Student: The target is a pentapeptide repeat-containing protein: MARQSRPAPSSRDQSAPRLDPLRLDGLDTGFAGDIEPGGRTEGLTFEGTDLAGLALEGTTFAECSFRDVAAHDADLRSASFLDCRLERLGAPRLAAPRSRWRGVEVEASRIGSAELYDGEFRGVVLRGCKLGYVNLRGASLQDVLFADCAIDELDLGGATATRVAFEDTTVESLDVTHASLTDVDVRGARLHRVAGVDGLRGAILSSRQAVELAELMAAQLGIDVRD

The starting binder is a 91-residue minibinder: MTVRGTLRFELDGEIEEATLEQVDLVLVADWELSAEEADEEYLEELEAVAEELRGKEREGVDDEGRVYLARPFAFVFPGSLYLNFRLRKIR

Which site are we looking at?

Tutor: A patch of the target's strands and loops, with small residues (G90, G112, G132), bases (R93, R110, K130), acids (E115, D152, E153) and tyrosines (Y117, Y133). Every structure here is computed, and every binding outcome is judged from those predictions rather than measured. The starting binder has no reliable placement.

Student: What if the binder takes D to E at position 24, in a loop, and F to M at position 73, in strand 5?

Tutor: By the model, this mutant is about as likely to bind. Neither version docks convincingly, so we keep the start.

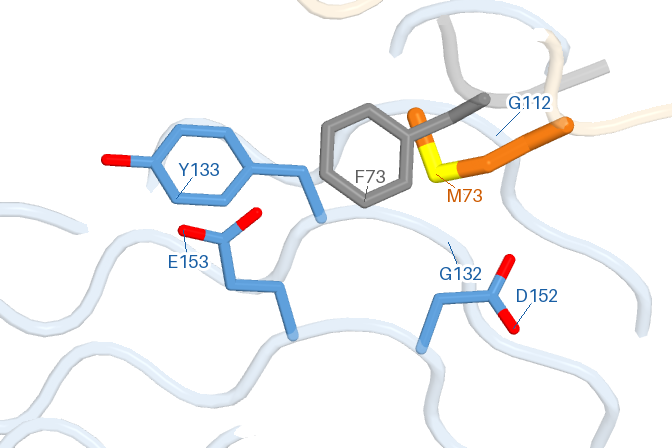
F to M at position 73 near target G132 and Y133, with the old side chain gray, the new one orange and target residues blue. Dashes in these pictures mark polar contacts in a single prediction; the text follows the consensus of the predictions, so the two can differ.

Student: And V to Q at position 28, in strand 3, with N to M at position 84, in strand 6?

Tutor: That mutant is more likely to bind, by the model, and becomes the best design so far. A credible pose appears: Q28 hydrogen-bonds to target S113, while M84 grazes target P92, R93, G112 and S113. Either substitution could be responsible.

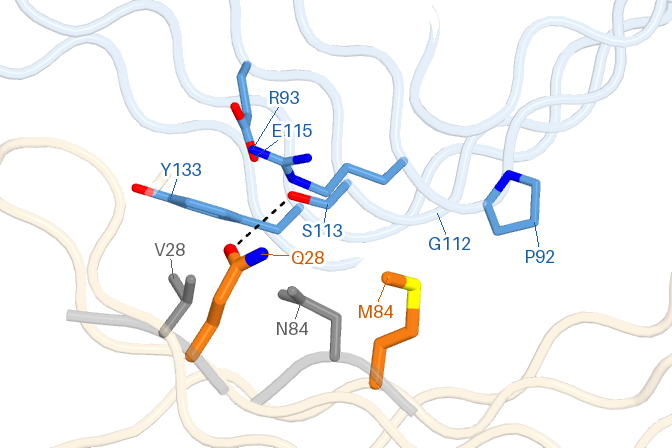
N to M at position 84 and V to Q at position 28, with target P92, R93 and S113.

Student: From there, D to A at position 24 and F to L at position 75?

Tutor: Predicted binding becomes far less likely, with no dependable pose. D24 lay against target Y117, and F75, in strand 5, covered target I111, G112 and K130 through G132. Branched leucine may fit that glycine-rich surface poorly, though alanine could share the blame.

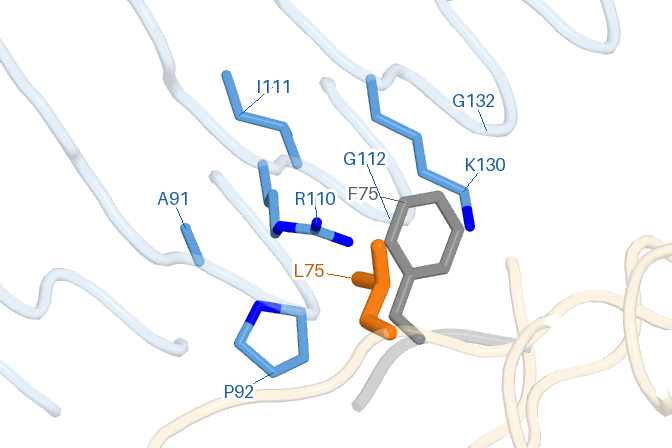
F to L at position 75, with target I111, G112 and K130.

Student: D to L at position 24, with M to H at position 84?

Tutor: The model finds this mutant much less likely to bind and cannot place it reliably. Leucine removes an acid near target D118, and histidine replaces a lightly touching methionine; those contacts don't explain so large a drop.

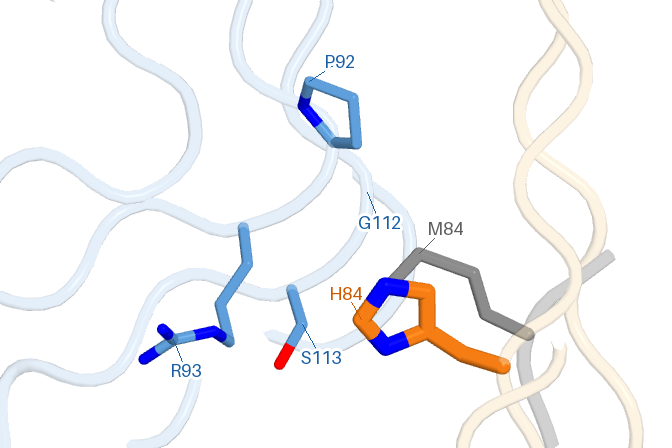
M to H at position 84, with target P92, R93 and G112.

Student: D to E at position 24, R to M at position 71 and Y to E at position 82?

Tutor: Binding is far less likely, by the model, and the pose is uncertain. Strand 5 gives up R71, which formed a salt bridge with target E153, and strand 6 gives up Y82, which rested on target H72 and P92. Either loss might matter. We discard it.

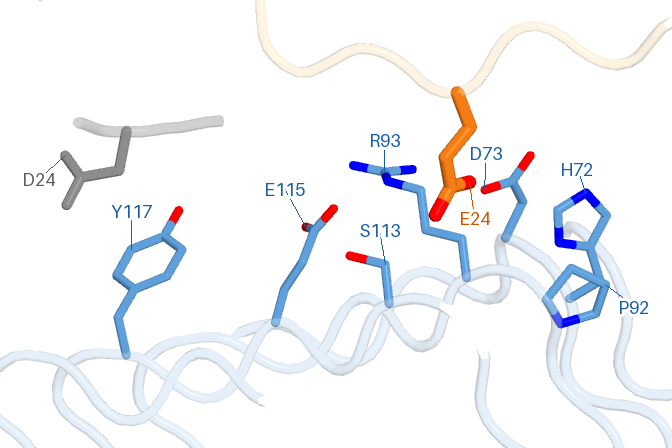
D to E at position 24, laid onto the earlier pose, near target E115 and Y117.

Student: How about E to Y at position 21, in strand 2, and V to R at position 49, in the helix?

Tutor: This mutant is more likely to bind, by the model, and both substitutions carry forward. E21 only brushed target R93, whereas tyrosine lies against it and hydrogen-bonds to it. Binder Q28 also reaches target E115 and Y133. Position 49 makes no lasting contact either way, so tyrosine is the likelier cause.

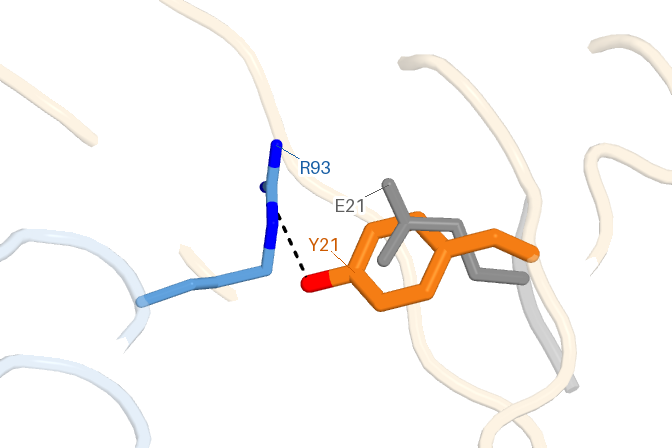
E to Y at position 21, with target R93.

Student: V to A at position 23, E to W at position 47 and R to A at position 54?

Tutor: The predicted chance of binding falls sharply. Alanine barely reaches target E115, where V23 sat snugly. Helix residue E47 and loop residue R54 had salt bridges to target R110 and D152, respectively, which neutral replacements cannot make. The pose shifts, and new bridges elsewhere apparently don't compensate.

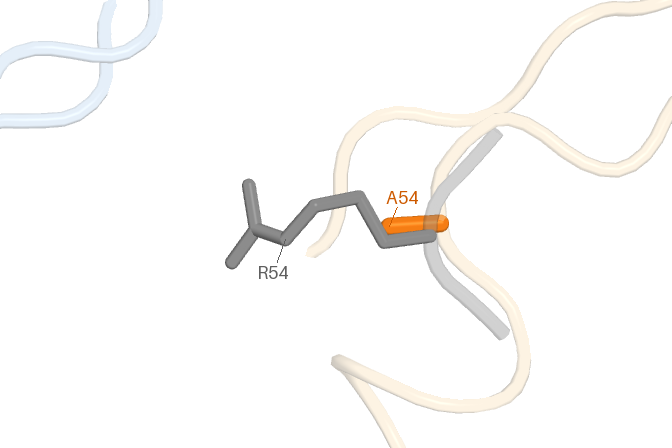
R to A at position 54, with the old binder laid onto the new pose and no target residue close enough to draw.

Student: E to N at position 47, with R to Y at position 86?

Tutor: By the model, it is much less likely to bind, and it has no trustworthy pose. E47 paired with target R110; R86, in strand 6, lay on target Y133 and paired with target E153 and D155. Both charges go at once, so their effects can't be separated.

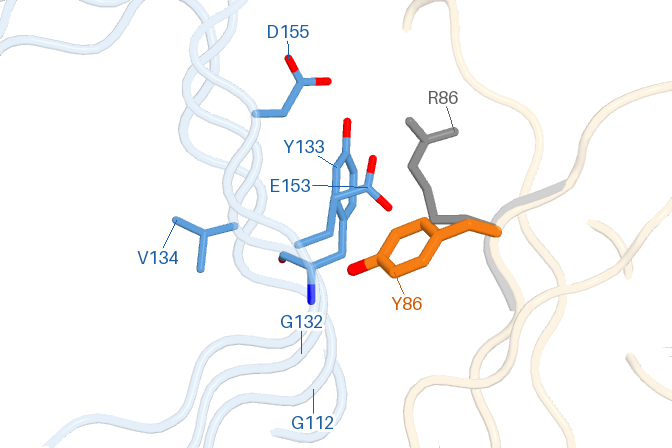
R to Y at position 86, laid onto the earlier pose, with target Y133, E153 and D155.

Student: R to Y at position 54, and F to V at position 77?

Tutor: The model makes binding far less likely. Y54 trades the salt bridge to target D152 for a hydrogen bond. In strand 5, F77 spanned target G90, A91, P92 and R110, but the smaller valine reaches only G90.

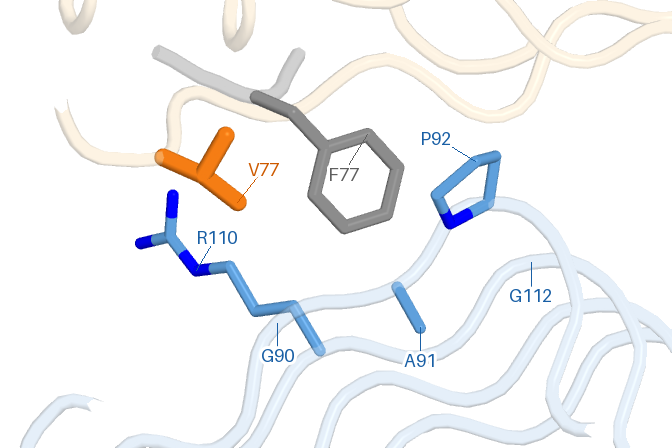
F to V at position 77, with target G90, A91, P92 and R110.

Student: F to M at position 75, and F to E at position 77?

Tutor: The predicted likelihood of binding hardly moves, so the best design so far stands. M75 leaves the phenylalanine's patch for target A91, P92 and R110. E77 still touches target G90 and P92 and adds a salt bridge to R110, which may offset losing the ring.

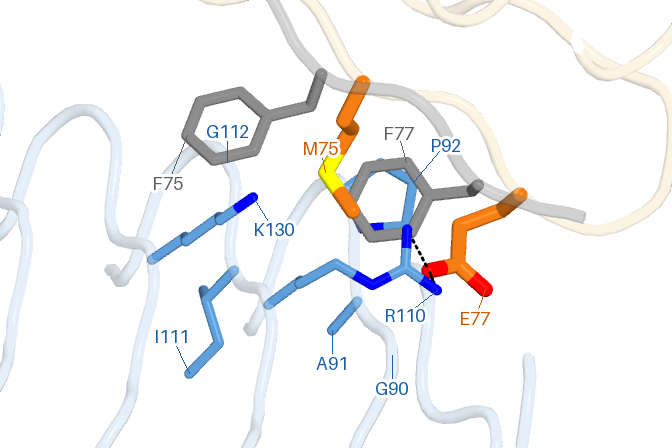
F to M at position 75 and F to E at position 77, with target P92 and R110.

Student: Q to V at position 28, with F to M at position 75?

Tutor: This mutant is about equally likely to bind, by the model, and isn't kept. Methionine covers most of the phenylalanine's patch. Valine loses the hydrogen bonds to target S113 and E115, suggesting they are dispensable in this design.

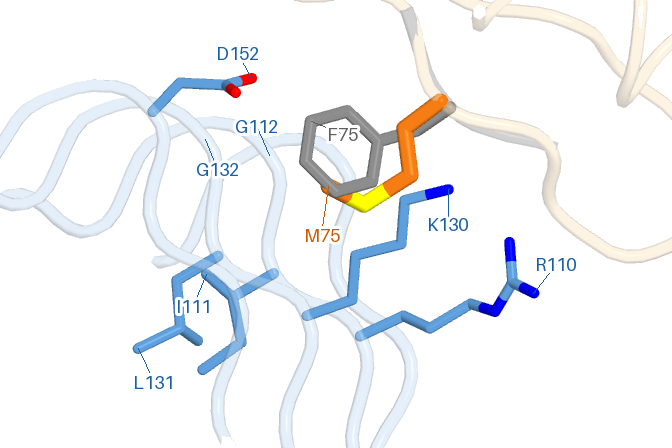
F to M at position 75, with target I111, G112 and K130.

Student: Q to E at position 28, and R to S at position 71?

Tutor: Binding becomes much less likely in the model. E28 keeps the hydrogen bond to target S113 but puts a negative charge beside target E115, a plausible penalty. Serine makes no stable contact, though in this design R71 merely sat near the like-charged target R193.

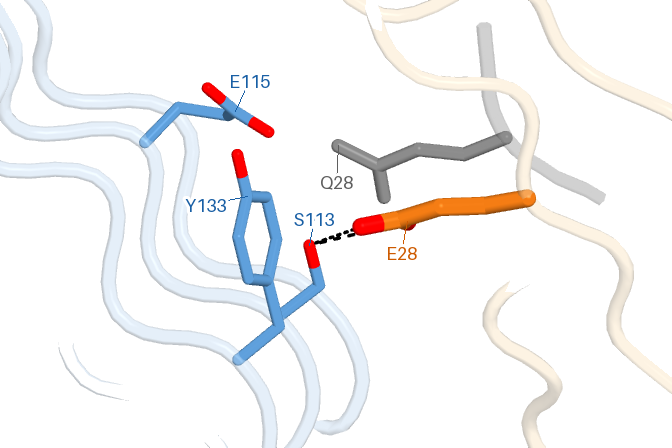
Q to E at position 28, with target S113, E115 and Y133.

Student: D to N at position 24, and D to E at position 30, in strand 3?

Tutor: The model rates it more likely to bind, making it the best design so far. N24 stays against target Y117, now uncharged. The longer E30 keeps the salt bridge to target R93 and adds a hydrogen bond to target H72, although binder Y21 loses its hydrogen bond. Either substitution may help.

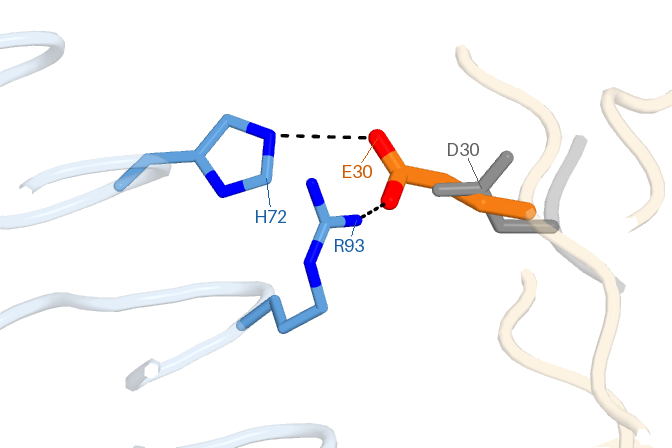
D to E at position 30, with target H72 and R93.

Student: T to E at position 2, in strand 1, with F to M at position 75?

Tutor: It is about as likely to bind, by the model, so we keep neither. Position 2 never settles against the target, and methionine again covers much the same surface as phenylalanine.

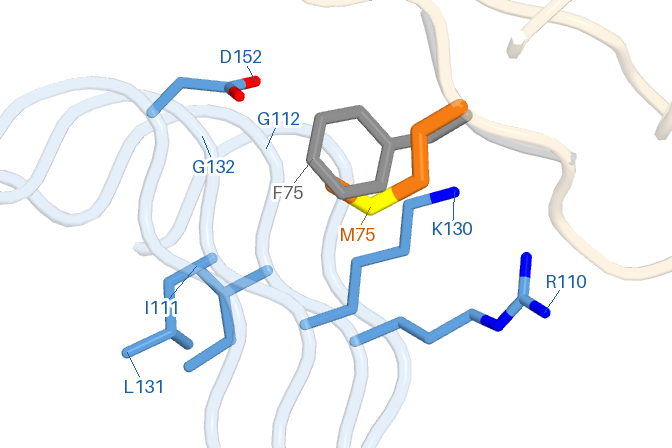
F to M at position 75, with target R110, G112 and L131.

Student: N to T at position 24, F to S at position 73 and R to L at position 86?

Tutor: By the model, binding is more likely, and all three carry forward. T24 still rests on target Y117. F73 lay across target G132, Y133, D152 and E153; serine instead hydrogen-bonds to D152, and the backbone of binder A74 gains a hydrogen bond to target K130. L86 keeps the packing on target Y133 and E153, shedding a salt bridge but also a like charge near target R137. No substitution earns the credit alone.

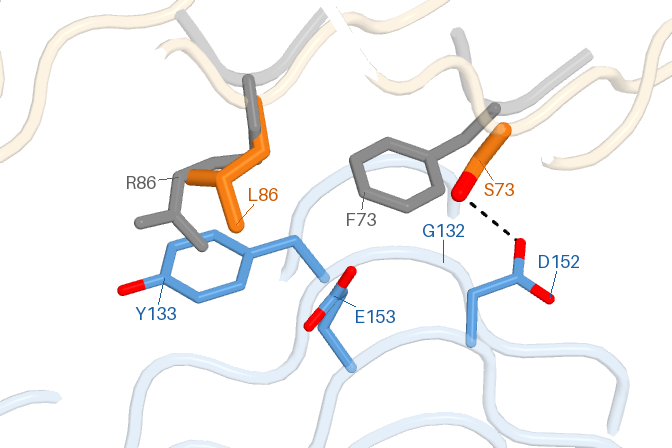
F to S at position 73 and R to L at position 86, with target Y133, D152 and E153.

Student: V to D at position 23, and A to R at position 74?

Tutor: This mutant is far less likely to bind, by the model. V23 nestled against target E115 and Y117; aspartate sets acid against acid at E115. R74 gains a salt bridge to target D152 and hydrogen bonds to the backbone of target L131 and A150, but the pose shifts and binder T24 and Q28 lose contacts. Repulsion or bulk could be responsible.

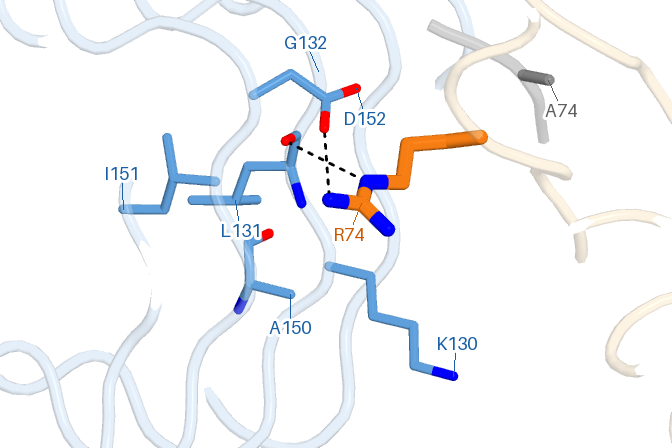
A to R at position 74, with target K130, L131, A150 and D152.

Student: Q to F at position 28, and R to Y at position 54?

Tutor: The modelled likelihood of binding drops steeply. F28 touches target S113 without hydrogen bonding, and Y54 again replaces the salt bridge to target D152 with a hydrogen bond. Every mutant lacking R54 fares badly, though it never changes alone.

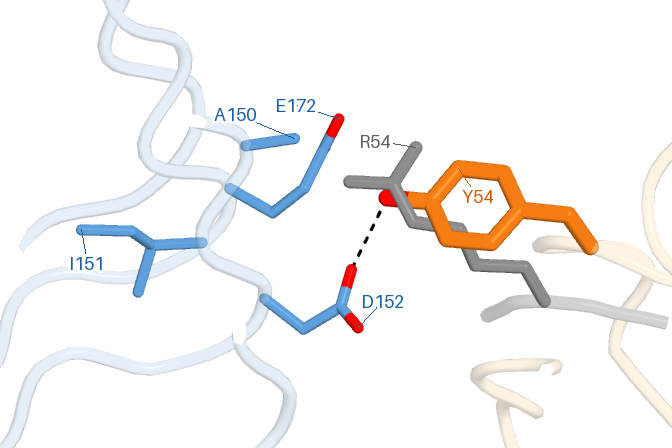
R to Y at position 54, with target A150, D152 and E172.

Student: Which design is best overall?

Tutor: The one carrying Y21, T24, Q28, E30, R49, S73, M84 and L86. By the model, it is far more likely to bind than the start, with a confident interface: MTVRGTLRFELDGEIEEATLYQVTLVLQAEWELSAEEADEEYLEELEARAEELRGKEREGVDDEGRVYLARPSAFVFPGSLYLMFLLRKIR

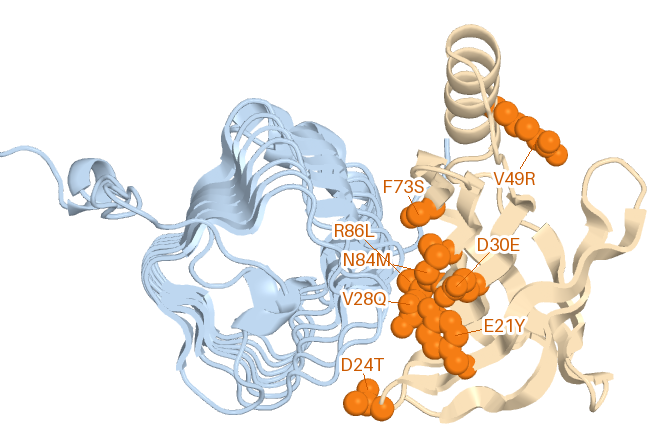
The final complex, with the target pale blue, the binder pale orange and the changed side chains as orange spheres.

Student: So what does this target want from a binder?

Tutor: The predictions favor a strand laid against the target, with binder positions 74 and 76 making backbone hydrogen bonds to target K130 and R110. Binder position 75 suits phenylalanine or methionine near target G112, and position 77 suits phenylalanine over target P92, or glutamate when paired with M75.

Around that strand, they favor complementary charges: binder E30 with target R93, binder E47 with target R110, and binder R54 and R71 with target D152 and E153. The preferred design also has Y21 against target R93, V23 and T24 against target Y117, a small polar S73, M84 by target G112, and L86 on target Y133.

The predictions disfavor acids at binder positions 23 and 28, beside target E115, as well as leucine at 75, valine at 77 and losing the charges at 47, 54 or 71. Since the substitutions always come in combination, each of these preferences is an inference.